Engineer: The target is hydrogenase maturation factor HypA from Planctomycetota: MHELSIALSILDMAEEEAERRGGRIVAVHLKLGPLSGVVARALASAYEMAREGTPLDQAELVIEEVPIVAYCATCDVEHLPDAFDLRCPGCGAPTPTIRGGRELEIVALEIVS

The starting nanobody, numbered sequentially like the target, is: EVKLVESGGGLVQPGGSLRLSCAASGRTFSIDVTGWYRQTPGKQRDLVAGINKDGITLYGDSVKGRFTISRDNTKNTVYLQMNSLKPEDTAVYYCAAAVPADGYNFRIIYWGQGTQVTVSS

In silico complex, binder last:
Amino acid sequence: MHELSIALSILDMAEEEAERRGGRIVAVHLKLGPLSGVVARALASAYEMAREGTPLDQAELVIEEVPIVAYCATCDVEHLPDAFDLRCPGCGAPTPTIRGGRELEIVALEIVS
Amino acid sequence: EVKLVESGGGLVQPGGSLRLSCAASGRTFSIDVTGWYRQTPGKQRDLVAGINKDGITLYGDSVKGRFTISRDNTKNTVYLQMNSLKPEDTAVYYCAAAVPADGYNFRIIYWGQGTQVTVSS
């Protein structure tokens, strides 16, 4: 349900951009983080279902899964934490500030003119 | 917005040369990067060469030293000079251009339709 709504939004945006730019969309590139609330496989399946029979039937959804990135204010560095351990590996301080991992964003559209 | 047309492909003997052209039309001032890619049947598209707005170039390892990318801004055309051609260079060559999307955090990648290069005796 959630992933289907997102897939339909992607297709609506892509169709609008194709109309505006006068070409055929062949790929949509999306960054997806584990903290987005969206499961990549479920989104891919919903997208395949939603694009069927539309002008975007040939537009591939390319999902780039990106990691959680935490920030240590003490060391002024970023690190890639283990799932439930948000401590800086250098100093051991808690790193509750998340700089990456919530992504659900389109980063590119490929158009054949 | 942006349309790309490749030309200059053809049949050439090993050791020969070809010059590909990628003519851009439309809102060409917004192009950040133009590149050449190639694809053989059943394989993924490989980067051959790229050039950005500042004239900085990048080459794939297999073509470095043999191919040269250049740009003529007065003609909105990017060239790929291909020297010392090998049978392994046989492919469809595609031009691509990246344009930032105004009002959005993503870019638009425009592709041409490709030009065939065949290196055969």

Analyst: All structures and outcomes here are computed predictions, not measurements.

Engineer: What is the expected effect of F106M/R107G, in the binder's CDR3?

Analyst: It is expected to diminish binding. In the parent, Phe106 rests against target Ile106, Val107 and Leu109, while Arg107 forms backbone hydrogen bonds with Val107 and Leu109 in that target strand. The mutant cannot be placed reliably. Losing the ring or loosening the backbone could be responsible.

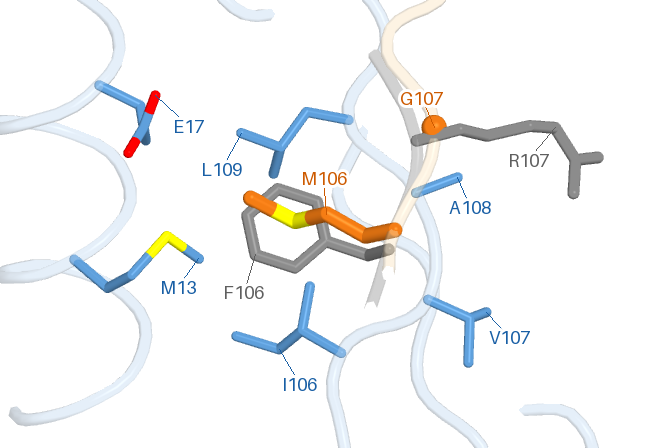
F106M/R107G near target Ile106, Val107 and Leu109, with old side chains gray, new ones orange and target residues blue. These views use one predicted model apiece and draw its polar contacts as dashes; the discussion ignores those that don't recur across predictions.

Engineer: Does Y104G/R107E/I109V do anything to binding?

Analyst: Not really; it is predicted to be neutral, so the parent stays. Binder Tyr104 only grazes the target, leaving glycine little to lose. Binder Glu107 and Val109 keep the backbone pairing, which runs along target Val107, Leu109 and Ile111, though Phe106 slips off target Ile106. Pairing through the backbone may explain why a charge reversal is tolerated.

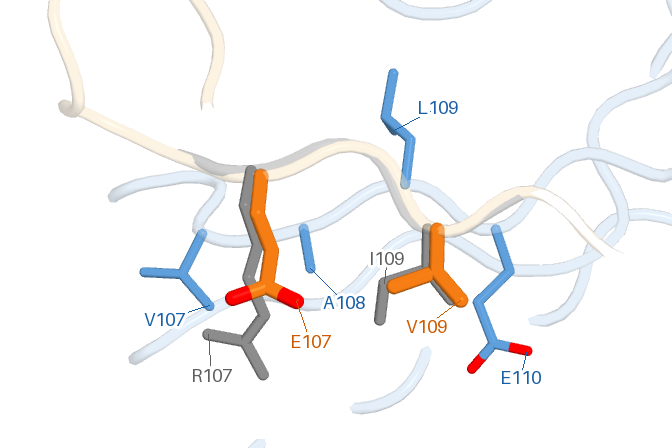
I109V and R107E beside target Val107 through Glu110.

Engineer: Suppose someone swaps in Y104F/N105D/I108T/Y110F. Is that an upgrade?

Analyst: No, a predicted downgrade, with no dependable docking. The parent's Ile108 lies against target Arg21, Leu109 and Ile111, and its Tyr110 hydrogen-bonds to that arginine. Threonine is less hydrophobic and phenylalanine lacks the hydroxyl, which may matter more than the peripheral changes at 104 and 105.

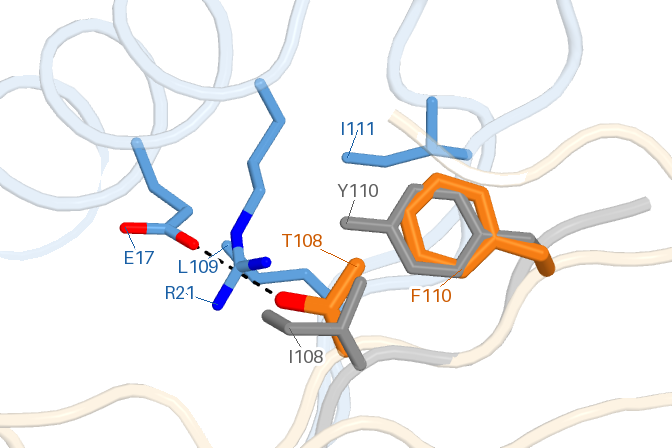
I108T and Y110F near target Arg21, Leu109 and Ile111.

Engineer: Does A101W/F106Y/Y110L bind better or worse than the parent?

Analyst: Worse; predicted binding drops, and the placement is uncertain. Tryptophan adds bulk where binder Ala101 just brushes target Arg21, leucine cannot make Tyr110's hydrogen bond, and the ring at 106 gains a hydroxyl. Their effects cannot be separated here.

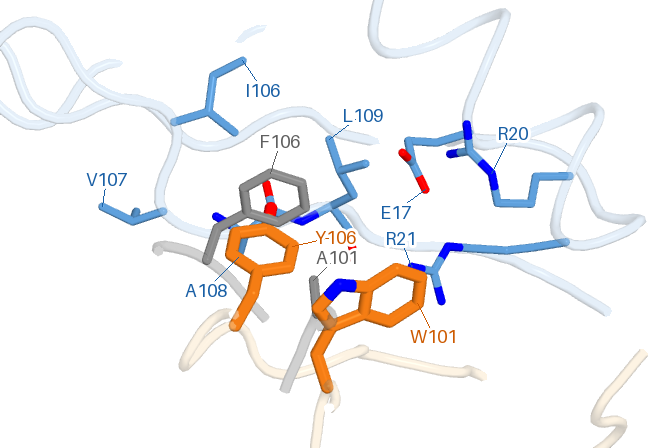
F106Y and A101W, overlaid on the parent's pose, near target Glu17, Arg21 and Val107.

Engineer: What should I expect from R107G alone?

Analyst: Diminished binding is expected. The parent's backbone pairing with target Val107 and Leu109 gives way to an unsettled pose. Glycine can form the same hydrogen bonds, but its flexibility probably makes the strand harder to hold.

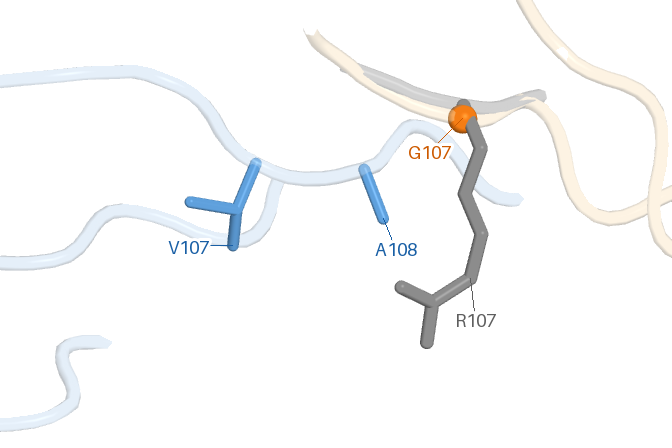
R107G beside target Val107 and Ala108.

Engineer: Does I108W/I109L/Y110D change binding at all?

Analyst: Yes, it weakens predicted binding, and no clear pose emerges. Tryptophan may be too large for the spot between target Arg21, Leu109 and Ile111. Leucine favors strands less than isoleucine does, and aspartate removes the ring covering target Ile111. Any of these could contribute.

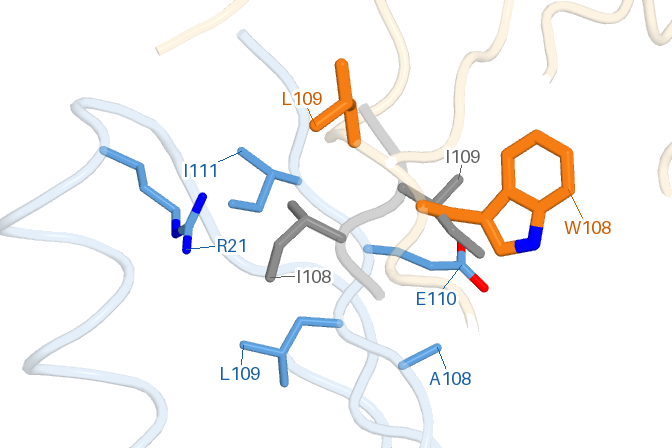
I108W and I109L, overlaid on the parent's pose, near target Arg21 and Ala108 through Ile111.

Engineer: Would R107I be an upgrade?

Analyst: Yes, a predicted upgrade, and it becomes the parent. Binder Ile107 keeps arginine's backbone bonds to target Val107 and Leu109 and adds packing against target Ala108. A beta-branched, hydrophobic side chain plausibly suits both the strand and alanine's methyl group.

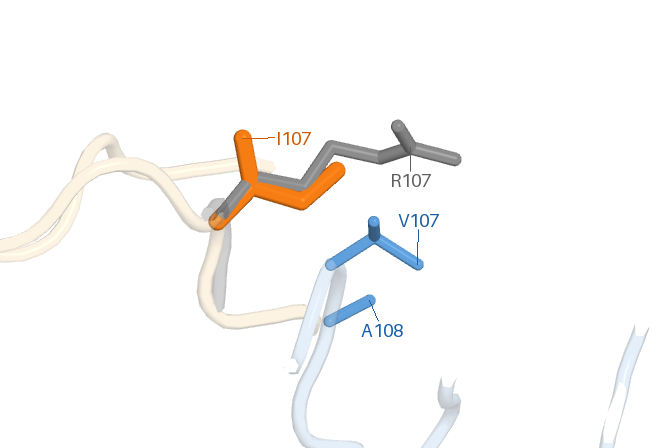
R107I beside target Val107 and Ala108.

Engineer: I'm deciding whether to order Y104G/F106Y. Is it better or worse?

Analyst: Better; modelled binding improves, and both mutations carry forward. In this parent, Tyr104 hydrogen-bonds to Glu17 on the target's helix. Glycine gives that up, but binder Tyr106 now bonds to and leans on Glu17 while retaining phenylalanine's strand contacts. One side chain bridging helix and strand may explain the gain.

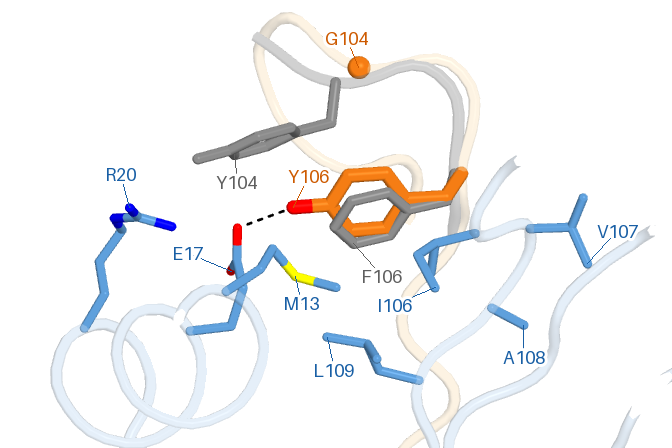
F106Y and Y104G near target Glu17, Ile106, Val107 and Leu109.

Engineer: What is the expected effect of V33S/L58E/V99E/N105K?

Analyst: It is expected to enhance binding, and this mutant is the new parent. Binder Val99 has no lasting contact, whereas Glu99 forms a salt bridge with target Arg21. Binder positions 33 in CDR1 and 58 in CDR2 stay off the interface, and 105 still only skims target Ile106. The charge pair is the visible candidate, but it is not isolated.

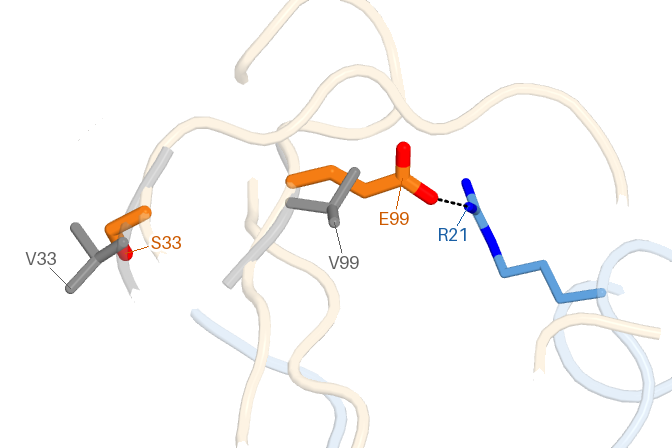
V99E and V33S, shown with target Arg21.

Engineer: Does R27L/I108P/Y110F do anything to binding?

Analyst: Yes, it greatly weakens predicted binding, leaving no trustworthy pose. Proline replaces binder Ile108 in the middle of the paired strand and could distort it. The mutant also loses the Tyr110 hydroxyl that bonds to target Arg21, and CDR1's Arg27, a marginal contact, so proline is only the leading suspect.

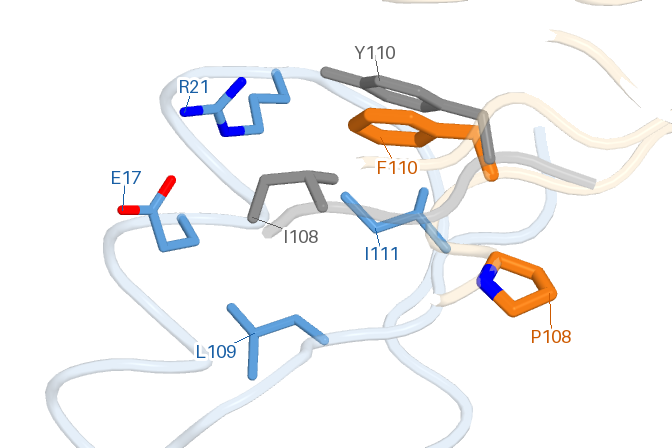
I108P and Y110F, overlaid on the parent's pose, near target Arg21, Leu109 and Ile111.

Engineer: Suppose D54G/A98I/E99V/I109V goes in. Is that an upgrade?

Analyst: No, more of a wash in the prediction, and the parent stays. Binder positions 54 and 98 make no stable contact, and Val109 preserves isoleucine's. The salt bridge to target Arg21 disappears, so either it is dispensable or the other mutations compensate.

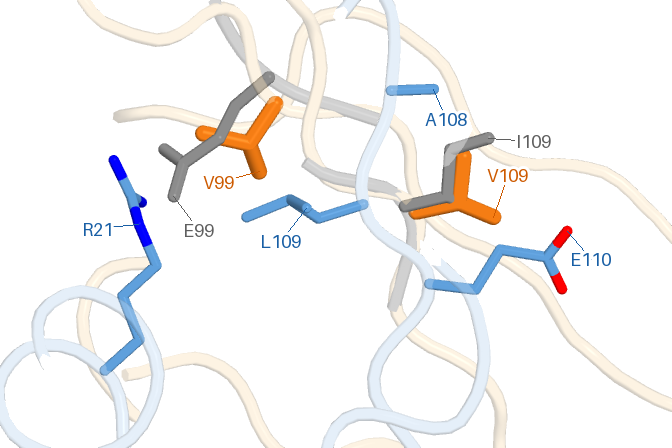
I109V and E99V with target Arg21, Leu109 and Glu110.

Engineer: Is D54G/I56G better or worse than the parent?

Analyst: Neither; computed binding is about the same, and it is not kept. These CDR2 positions do not engage the target before or after, which fits that result.

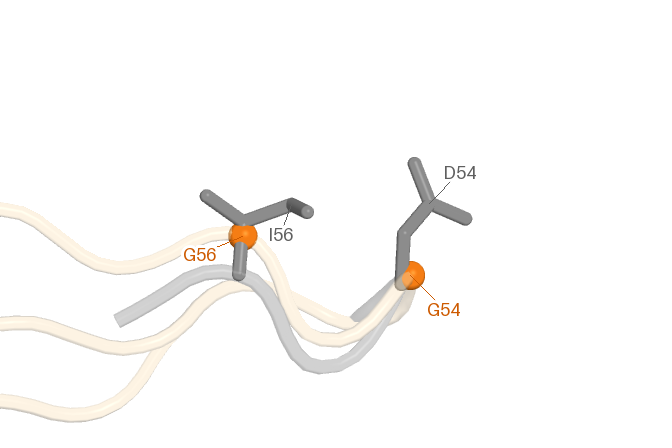
D54G/I56G, with no target residue close enough to draw.

Engineer: What effect should I108V have?

Analyst: Essentially none is expected, so the binder keeps Ile108. Valine still meets target Arg21 and Ile111 but no longer reaches Leu109, while binder Val2 gains a backbone hydrogen bond to target Ser113. A slightly smaller branched hydrophobe seems adequate.

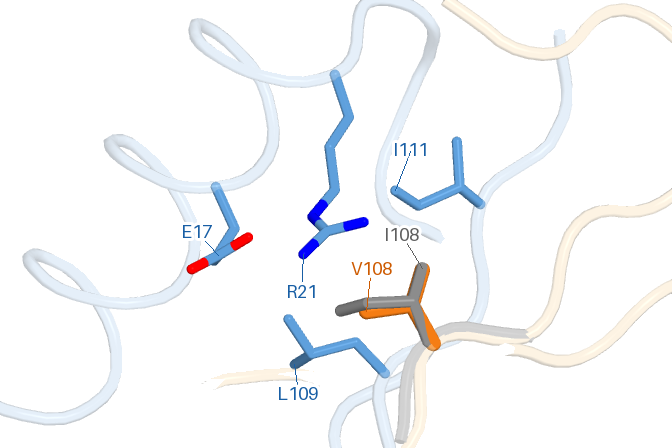
I108V near target Arg21, Leu109 and Ile111.

Engineer: Does I109D affect binding at all?

Analyst: Yes, it is predicted to weaken it. The backbone bonds and packing against target Glu110 persist, and binder Arg45 even gains a salt bridge to that glutamate, so the contacts alone do not explain the drop. Aspartate may be repelled by Glu110, and it is a poor strand former.

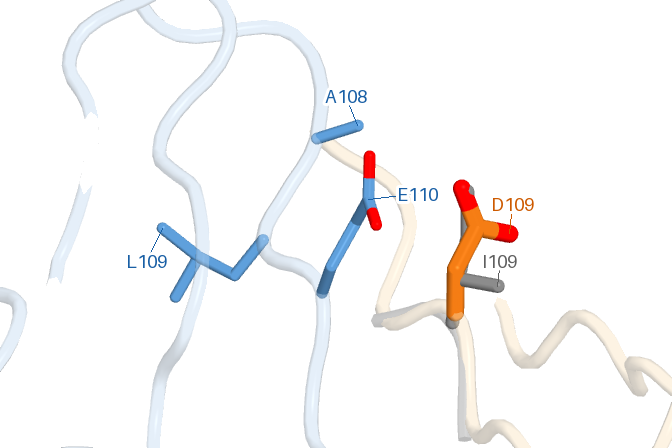
I109D beside target Ala108, Leu109 and Glu110.

Engineer: Would swapping in E99V/P100I/I107E/I109V be an upgrade?

Analyst: No, a modelled downgrade. Binder positions 107 and 109 keep their contacts, but target Arg21 loses its salt bridge from binder Glu99 and its hydrogen bond from Tyr110. Binder Pro100 has no steady contact, yet may shape the loop. Glutamate at 107 may also suit target Ala108 less well.

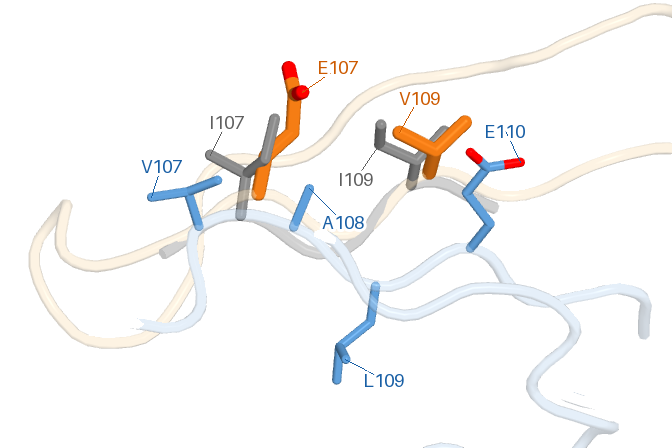
I109V and I107E beside target Val107 through Glu110.

Engineer: If I order Y106H, does it bind better or worse?

Analyst: Worse; predicted binding drops. Histidine touches target Val107 but loses tyrosine's hold on Glu17, Ile106 and Leu109. The smaller, more polar ring apparently cannot span helix and strand, and a new bond from binder Val2 to target Ser113 does not make up for it.

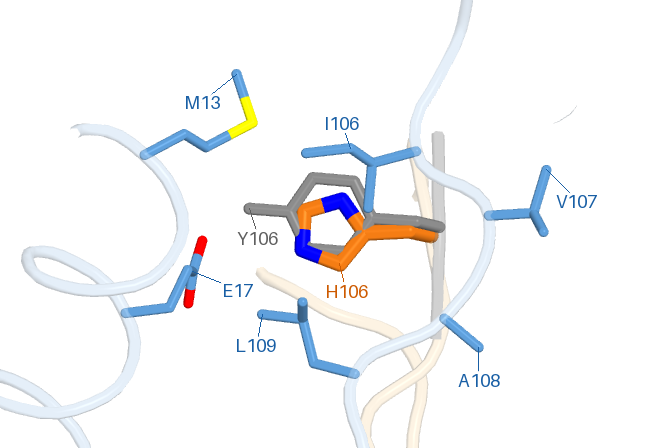
Y106H near target Glu17, Ile106, Val107 and Leu109.

Engineer: What is the expected effect of F29S/N52D/A98I?

Analyst: It is expected to enhance binding, and it becomes the parent. These positions, one in each CDR, have no steady target contact before or after. Binder Val2 gains the bond to target Ser113, but that also appears with I108V and Y106H, so the contacts leave this gain unexplained.

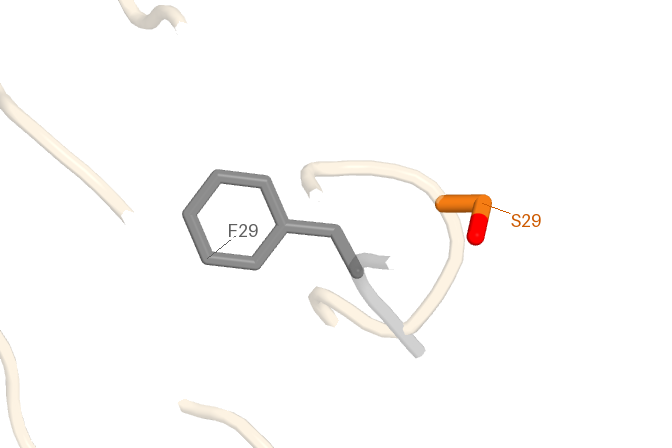
F29S, with no target residue close enough to draw.

Engineer: Does E99Q/A101Y/I107F/Y110I do anything to binding?

Analyst: Yes, it sharply weakens predicted binding. Binder Gln99 reduces the salt bridge with target Arg21 to a hydrogen bond, and Ile110 hardly reaches target Ile111, though Phe107 keeps isoleucine's contacts. Binder Tyr101 bonds to target Arg20 and settles against Glu17, while Tyr106 loses Glu17, suggesting the tyrosines compete. Target Ser113 switches from binder Val2 to Trp111. No single mutation can be blamed.

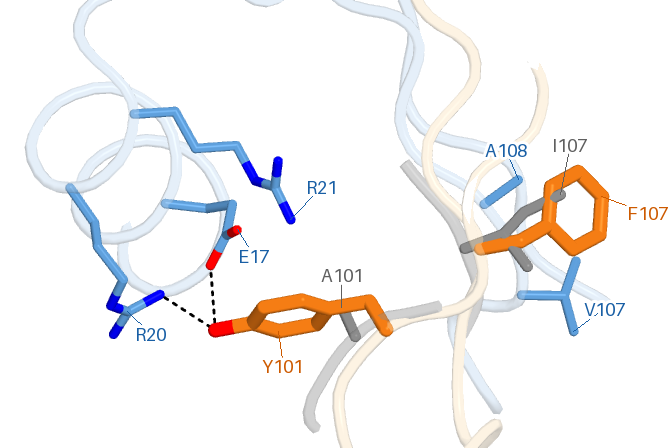
I107F and A101Y near target Glu17, Arg20, Val107 and Ala108.

Engineer: Which design is best overall?

Analyst: The one carrying F29S/V33S/N52D/L58E/A98I/V99E/Y104G/N105K/F106Y/R107I. Its predicted binding is far better than the start's, with moderate confidence in the interface. Its sequence is: EVKLVESGGGLVQPGGSLRLSCAASGRTSSIDSTGWYRQTPGKQRDLVAGIDKDGITEYGDSVKGRFTISRDNTKNTVYLQMNSLKPEDTAVYYCAAIEPADGGKYIIIYWGQGTQVTVSS

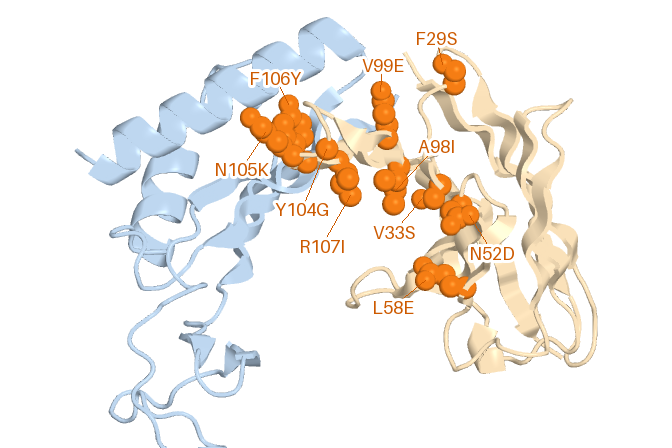
The final complex, with the target pale blue, the binder pale orange and side chains that differ from the start as orange spheres.

Engineer: What does this target want from a binder?

Analyst: The predictions favor a strand in which binder positions 107, 109 and framework Trp111 pair with the target's backbone from Val107 to Ile111. Beta-branched hydrophobes suit it: isoleucine at 107 over target Ala108, and isoleucine or valine at 108 and 109.

Around that strand, they favor binder Tyr106 reaching target Glu17, and Tyr110 covering target Ile111, although Tyr110 is only ever replaced alongside other mutations. Binder Glu99 opposite target Arg21 may help but does not appear essential.

They disfavor glycine at binder position 107, aspartate at 109 and histidine at 106. With less certainty, since the evidence comes from combined mutations, they also argue against proline, threonine or tryptophan at 108 and large aromatics at 101.